Scientist: Which surface of D,D-heptose 1,7-bisphosphate phosphatase does this nanobody cover?

Target: MTRAVFLDRDGTINKEVNYLTRIEDLVIPEDVPPTLKRFKDLGFLNIIITNQSGIARGYLTTDALAEINSEIRRRLFGFYGQELIDAVYFSPFHPNGSIPEYKISSNCRKPGTGMIDRAVKEFDIDLSGSFLIGDSYSDMLCAQNAGVRSILLLAGHGQSAYKKCIEDNIQIDFFTEKISGSIMFIERKIKSDKFDKSHS

Starting binder: DVQLVESGGGLVQAGGSLRLSCAASGFTVSSTWMYWGRQAPGKGREWVSGIFGRDGFTAYASSVKGRFTISRDNAKNTLYLQMNNLKPEDTALYYCARLYTGPLTERIYWGQGTQVTVSS

The predicted pose of the binder on its target:
């Protein structure tokens, strides 16, 4: 079975700008590429799981989303000559959207686990050996719902997400300001997981 | 039906050259992110090179940069890897791959591979 780091896109891979619709507004923090590279070196799949309710709201098209994701992949690939993003899953759905095709409530949208469930089926993922990194309440609740260890980034929406998670008694396994801070936690858990699998 | 068919592998002396081909069907190579990867005996799969988008942006792993050239022939819908100055450590099963962009997902699909063996 394969292990994954599930990653929110906005506020995690790229800086949060509240509905990224233009490549010109795309900023990838400097510690993101080397951190994703480290996850690959540790044997993980890097899988983006992103709510894109801007599609349901008419702020961008699925084609525009694909162009933004393509630019993210291009910048990341350029650092090491290596694809750092193994898959992307996104939810265009929101029950309060304007676009009829996407105006629905869907388990695909976080905190529902639909995107994780599809990735598990497609890649044969061991969730107990996996992690979810995000900056929002919906990310932390999604990780809890899926039984995946959670890492909260305190940038972006992370400060307000932390407060709401405490109020609602939602588990957070680790938190850090920058994604690079997650490496030591993941490395420690890998050692524990490897020992347990070799003796189970 | 989508297919990726690698060919052109074989046995070659160190310092030699080889050209790999990947015939694609069911999608258009010129509008698709295309890659070469390889897997040496006893090792994990690693990336070799990629060619992206309509502008044909290319990138290479440091171990092959300056020796390997990725290219595509849009009329033949075929991806190529020209490998020059081959070394024994280049011995591997070489895979063609593509980025699939679906309605709710993006995934990388791999071909079956073609064997390259570099003798000293």
């Amino acid at each position: 079975m394969t292990r994954a780091v599930f990653l929110d896109r906005d506020g995690t891979i790229n800086k949060e700008v509240n509905y990224l619709t233009r490549i010109e507004d795309l900023v990838i923090p400097e510690d993101v590429p080397p951190t994703l590279k480290r996850f690959k070196d540790l044997g993980f799949l890097n899988i983006i799981i992103t709510n894109q309710s801007g599609i349901a709201r008419g702020y961008l098209t699925t084609d525009a989303l694909a162009e933004i994701n393509s630019e993210i992949r291009r910048r990341l690939f350029g650092f090491y000559g290596q694809e750092l993003i193994d898959a992307v899953y996104f939810s265009p759905f929101h029950p309060n959207g304007s676009i009829p095709e996407y105006k629905i409530s869907s388990n695909c949208r976080k905190p529902g686990t639909g995107m994780i469930d599809r990735a598990v089926k497609e890649f044969d993922i061991d969730l107990s050996g996996s992690f979810l990194i995000g900056d929002s309440y919906s990310d932390m609740l999604c990780a809890q719902n899926a039984g995946v260890r959670s890492i909260l980034l305190l940038a972006g929406h992370g400060q307000s997400a932390y407060k709401k998670c405490i109020e609602d008694n939602i588990q957070i396994d680790f938190f850090t300001e920058k994604i690079s801070g997650s490496i030591m936690f993941i490395e420690r858990k890998i050692k524990s997981d490897k020992f347990d699998k070799s003796h189970s | 039906d989508v297919q990726l068919v690698e060919s052109g592998g074989g046995l070659v002396q160190a310092g030699g050259s080889l050209r790999l081909s990947c015939a694609a069907s069911g999608f258009t190579v010129s509008s698709t992110w295309m890659y070469w990867g390889r897997q040496a005996p006893g090792k994990g799969r690693e990336w070799v090179s990629g060619i992206f988008g309509r502008d044909g942006f290319t990138a290479y792993a440091s171990s092959v940069k300056g020796r390997f050239t990725i290219s595509r022939d849009n009329a033949k819908n075929t991806l190529y890897l020209q490998m020059n100055n081959l070394k024994p450590e280049d011995t591997a099963l070489y895979y063609c791959a593509r980025l699939y962009t679906g309605p709710l997902t993006e995934r990388i699909y791999w071909g079956q591979g073609t064997q390259v063996t570099v003798s000293s």

Colleague: A helix carrying Arg73, Arg74 and Phe77, the loop around Glu83, the strand from Ala87 to Phe90, and another helix bearing Glu122 and Phe123. Numbering is sequential along each chain, not by an antibody scheme. All structures and outcomes here are computed, so experiments might disagree.

Scientist: Binder Ala59 rests against target Phe77. Is Ala59Ser harmful or helpful to the complex?

Colleague: Harmful, by prediction. Serine still meets Phe77, but a hydroxyl may suit that ring less well. Elsewhere, binder Trp47 gains a hydrogen bond and Trp33 loses one.

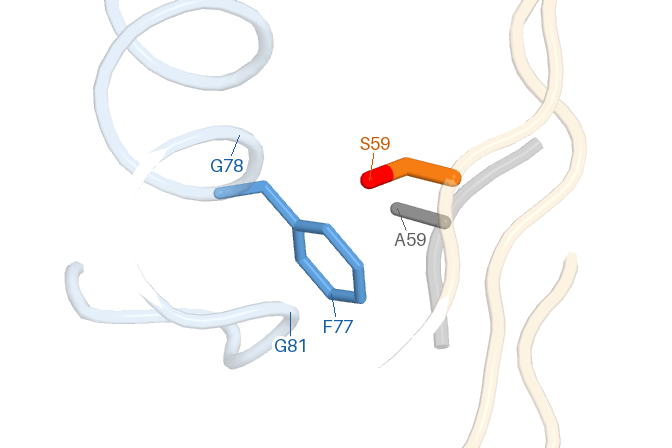
Ala59Ser by target Phe77, with the old side chain gray, the new one orange and target residues blue. Each close-up shows one of several predicted models, with close polar atoms joined by dashes; a bond that most other predictions lack is treated as absent in the text.

Scientist: Binder Phe57 lies against target Arg74. Should I expect Phe57Gln to boost binding?

Colleague: No, expect a decline. Glutamine hardly reaches Arg74, and binder Trp33 loses its hydrogen bond to target Ser70. Either could contribute.

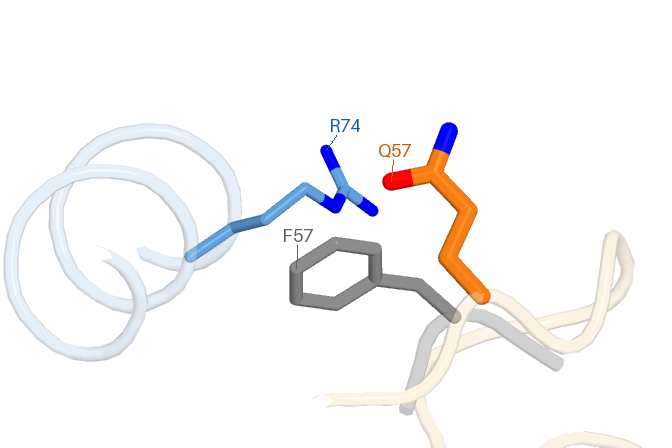
Phe57Gln beside target Arg74.

Scientist: Binder Arg107 forms a salt bridge with target Glu122. Tell me what Arg107Phe does to affinity.

Colleague: It lowers predicted affinity. The ring touches Glu122 without pairing charges. Its bulk may disturb binder neighbors, since Glu106 loses its hydrogen bond to target Asn69 and Ile108 leaves target Glu83.

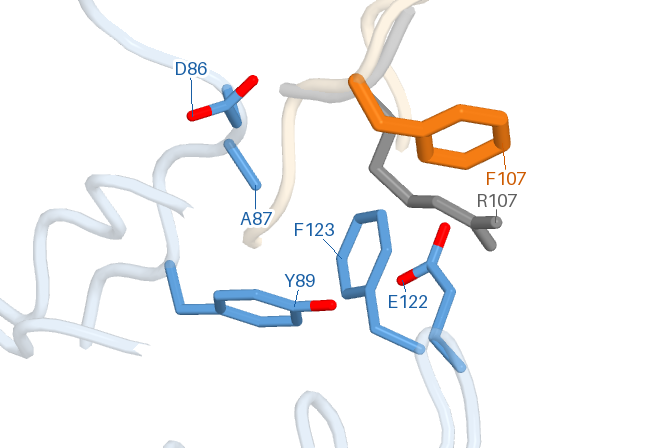
Arg107Phe near target Tyr89, Glu122 and Phe123.

Scientist: Binder Leu104, in CDR3, touches target Pro92 and Phe93 and pairs backbones with Phe90. Would you expect Leu104Gly to loosen the hold?

Colleague: No, the modelled hold tightens, making this mutant the best design so far. The backbone pairing survives, binder Pro103 and Thr105 reach target Arg118, and binder Trp47 bonds to target Glu83's backbone. Glycine's flexibility may let the loop settle better.

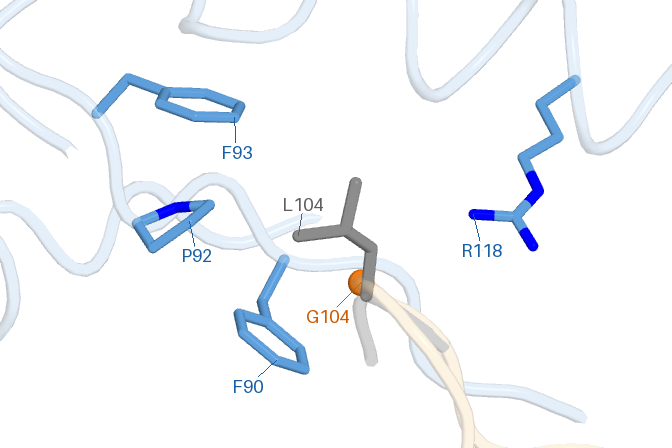
Leu104Gly among target Phe90, Pro92, Phe93 and Arg118.

Scientist: We keep Gly104, then. Binder Gly50, in CDR2, only grazes target Phe77. Does Gly50Ser help or harm?

Colleague: It is predicted to harm. Serine makes fuller contact with Phe77, so the contacts don't explain the decline.

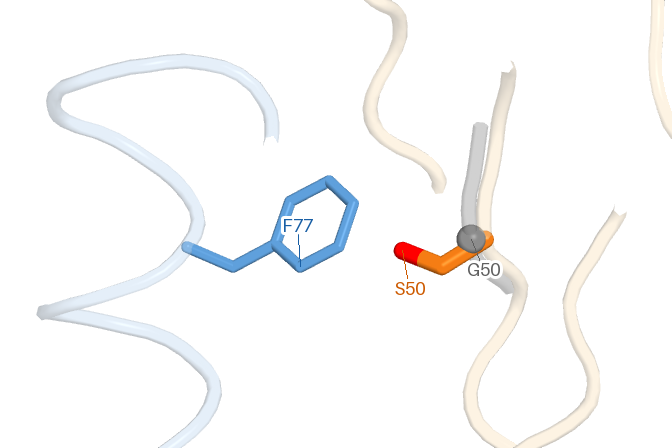
Gly50Ser beside target Phe77.

Scientist: Back to binder Phe57, against target Arg74. Is a boost likely from Phe57Tyr?

Colleague: No, a decline is expected. Tyrosine still lies against Arg74, and nothing in the contacts shows why its hydroxyl should cost anything.

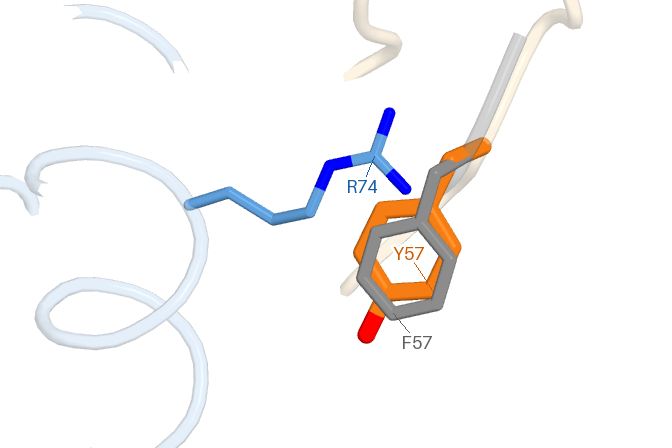
Phe57Tyr beside target Arg74.

Scientist: Binder Arg107 now touches target Phe123 as well as bridging to Glu122. What does Arg107Leu do to affinity?

Colleague: It raises computed affinity and joins Gly104 in the best design so far. Leucine touches both residues, though the salt bridge goes and binder Thr105 leaves target Arg118. A moderate nonpolar side chain may fit better than phenylalanine's ring, although that mutant lacked Gly104.

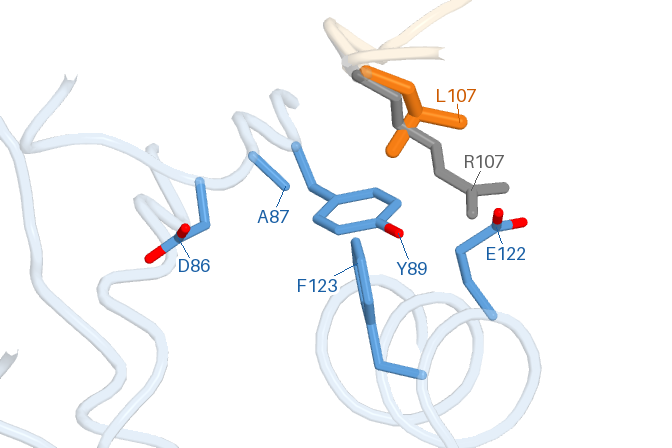
Arg107Leu near target Tyr89, Glu122 and Phe123.

Scientist: Binder Leu99, in CDR3, leans on target Arg73. Would Leu99Tyr loosen the hold?

Colleague: Yes, the predicted hold loosens greatly. Tyrosine still meets Arg73, but binder Glu106 loses its salt bridge there, and binder Tyr35 no longer nestles against target Glu83. The larger ring probably crowds this area.

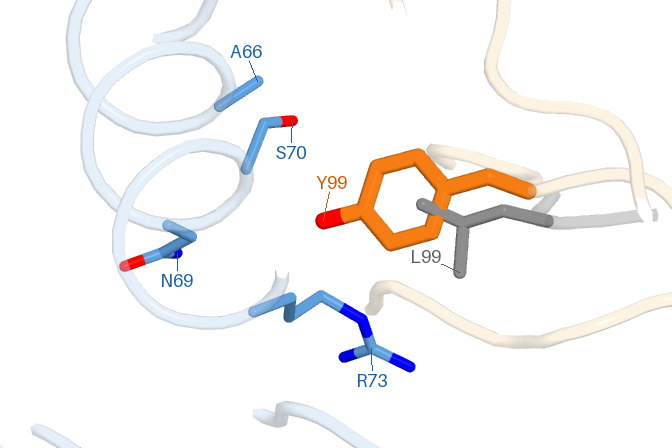
Leu99Tyr near target Asn69, Ser70 and Arg73.

Scientist: Is Phe57Thr, replacing the binder's ring against target Arg74, helpful or harmful?

Colleague: Harmful, as modelled. Threonine finds no lasting contact, and packing is lost between binder Trp33 and target Phe77, and between binder Tyr35 and target Glu83. It may be too short to support this arrangement.

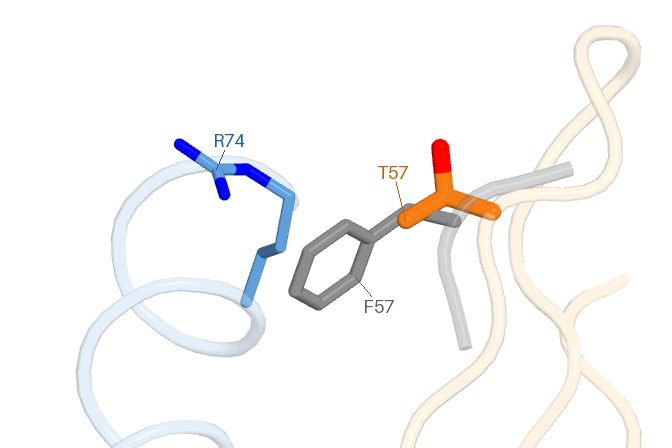
Phe57Thr beside target Arg74.

Scientist: At that same contact with Arg74, should Phe57Arg boost binding?

Colleague: No, expect a steep decline. The new arginine lies against Arg74, so like charges probably repel. Binder Trp33, Tyr35 and Trp47 also lose contacts.

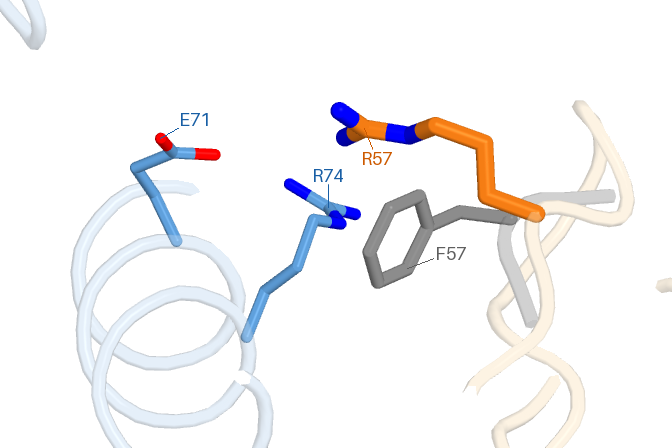
Phe57Arg near target Glu71 and Arg74.

Scientist: Binder Glu106 makes a salt bridge with target Arg73, hydrogen-bonds to Asn69 and pairs backbones with Val88. Tell me what Glu106Arg does to affinity.

Colleague: It sharply lowers predicted affinity. The mutant can't be placed reliably, so its contacts are unknown. Reversing the charge beside Arg73 plausibly turns attraction into repulsion.

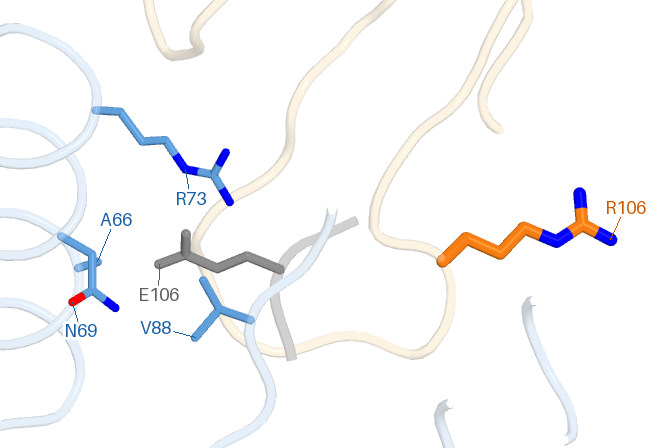
Glu106Arg, overlaid on the earlier design's pose, near target Asn69, Arg73 and Val88.

Scientist: Binder Tyr35, in CDR1, touches target Phe77 and hydrogen-bonds to Glu83. Would you expect Tyr35Trp to loosen the hold?

Colleague: Yes, considerably, in the prediction. Tryptophan touches both residues but makes no hydrogen bond to Glu83, suggesting that tyrosine's hydroxyl, its smaller size or both matter.

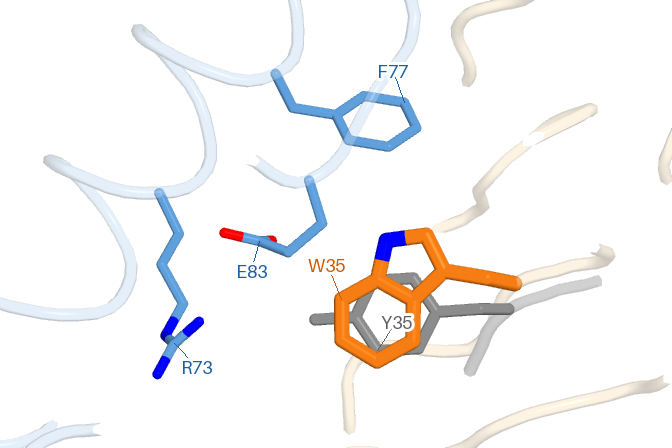
Tyr35Trp among target Arg73, Phe77 and Glu83.

Scientist: The binder still has Phe57 against target Arg74. Is Phe57Val harmful or helpful?

Colleague: The prediction says harmful. Valine keeps the contact, but binder Tyr35 loses its packing against target Glu83. Merely touching Arg74 seems insufficient.

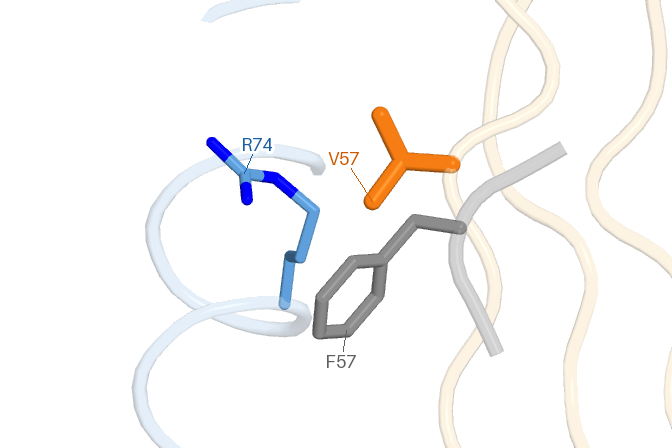
Phe57Val beside target Arg74.

Scientist: Binder Trp33 hydrogen-bonds to target Ser70 and covers Arg73, Arg74 and Phe77, while binder Phe57 meets Arg74. Should I expect Trp33Asn + Phe57Tyr to boost binding?

Colleague: Yes, a boost is predicted, and both edits enter the best design so far. Asn33 keeps only the Ser70 bond, and Tyr57 stays against Arg74. Binder Trp47 trades its bond to target Glu83's backbone for contact with Phe77, and binder Ile108 meets Glu83. Phe57Tyr alone fared worse earlier, so the smaller residue at 33 may let its neighbors settle, but no mutant tests Trp33Asn alone.

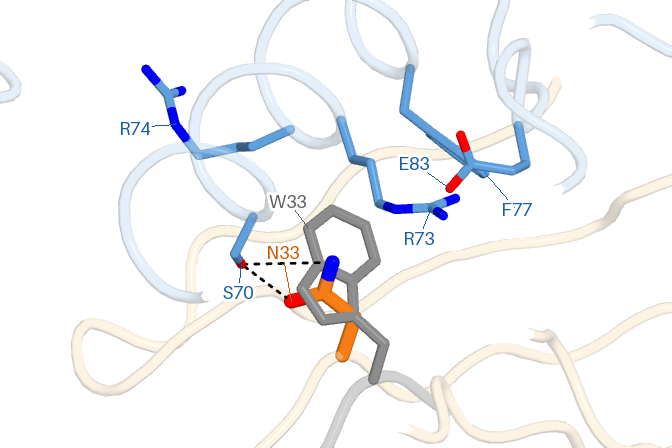
Trp33Asn among target Ser70, Arg73, Arg74 and Phe77.

Scientist: With binder Ile108 now against target Glu83, what does Ile108Lys do to affinity?

Colleague: Computed affinity falls a long way. Lysine might seem a natural partner for glutamate, but no dependable bound arrangement emerges, so contacts can't supply a reason.

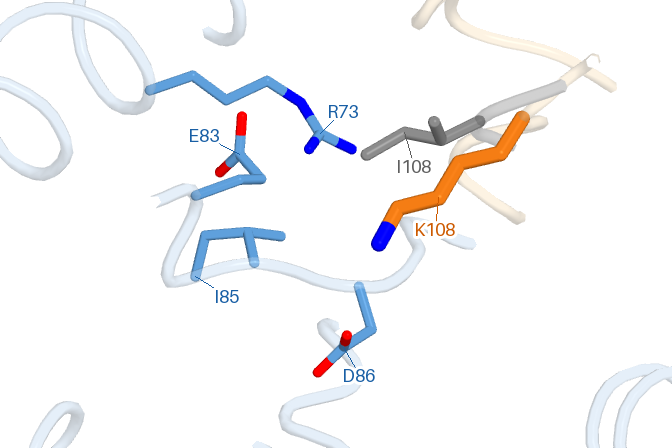
Ile108Lys, overlaid on the earlier design's pose, near target Arg73, Glu83 and Asp86.

Scientist: Binder Tyr57 rests on target Arg74. Would Tyr57Gly loosen the hold?

Colleague: No, the modelled hold is about unchanged, and Tyr57 stays. Glycine scarcely brushes Arg74, while binder Phe52 gains contact with target Arg73. That may compensate, or a ring at 57 may matter less alongside Asn33.

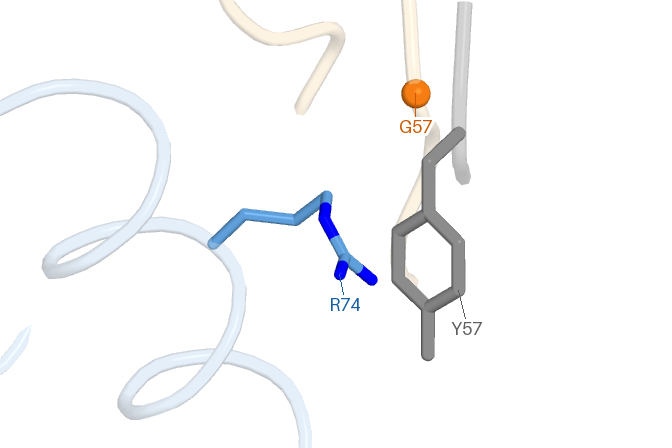
Tyr57Gly beside target Arg74.

Scientist: Which design is best overall?

Colleague: The one with Trp33Asn + Phe57Tyr + Leu104Gly + Arg107Leu. It is predicted to bind far better than the start, with a confidently modelled interface.

Its sequence: DVQLVESGGGLVQAGGSLRLSCAASGFTVSSTNMYWGRQAPGKGREWVSGIFGRDGYTAYASSVKGRFTISRDNAKNTLYLQMNNLKPEDTALYYCARLYTGPGTELIYWGQGTQVTVSS

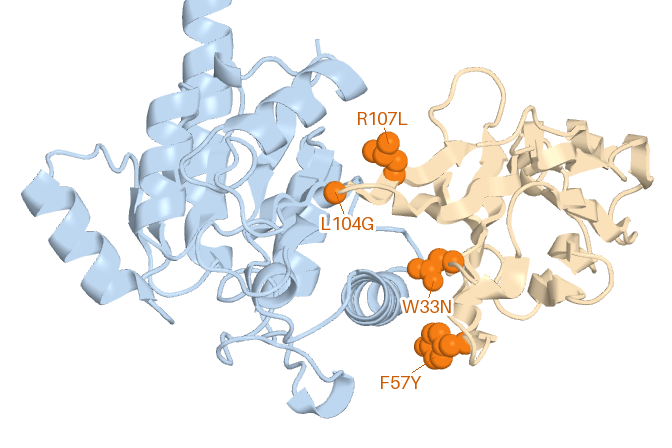
The final complex, with the target pale blue, the binder pale orange and side chains that differ from the start as orange spheres.

Scientist: So what does this target want from a binder?

Colleague: The predictions favor a CDR3 that hydrogen-bonds along the target's strand through Gly104, Thr105 and Glu106, with the acidic Glu106 facing target Arg73. Around these, they favor medium-sized nonpolar side chains: Leu99, Leu107 and Ile108. Binder Tyr35 supplies a hydroxyl for target Glu83, while binder Trp47 and Phe52 cover target Phe77, with small Gly50 and Ala59 preferred to serine. A compact hydrogen-bonding Asn33, paired with Tyr57, suits the helix around target Ser70, and in that setting the ring at 57 appears dispensable.

They argue against positive charge at binder positions 57, 106 and 108, aromatic rings at 99 and 107, and tryptophan at 35.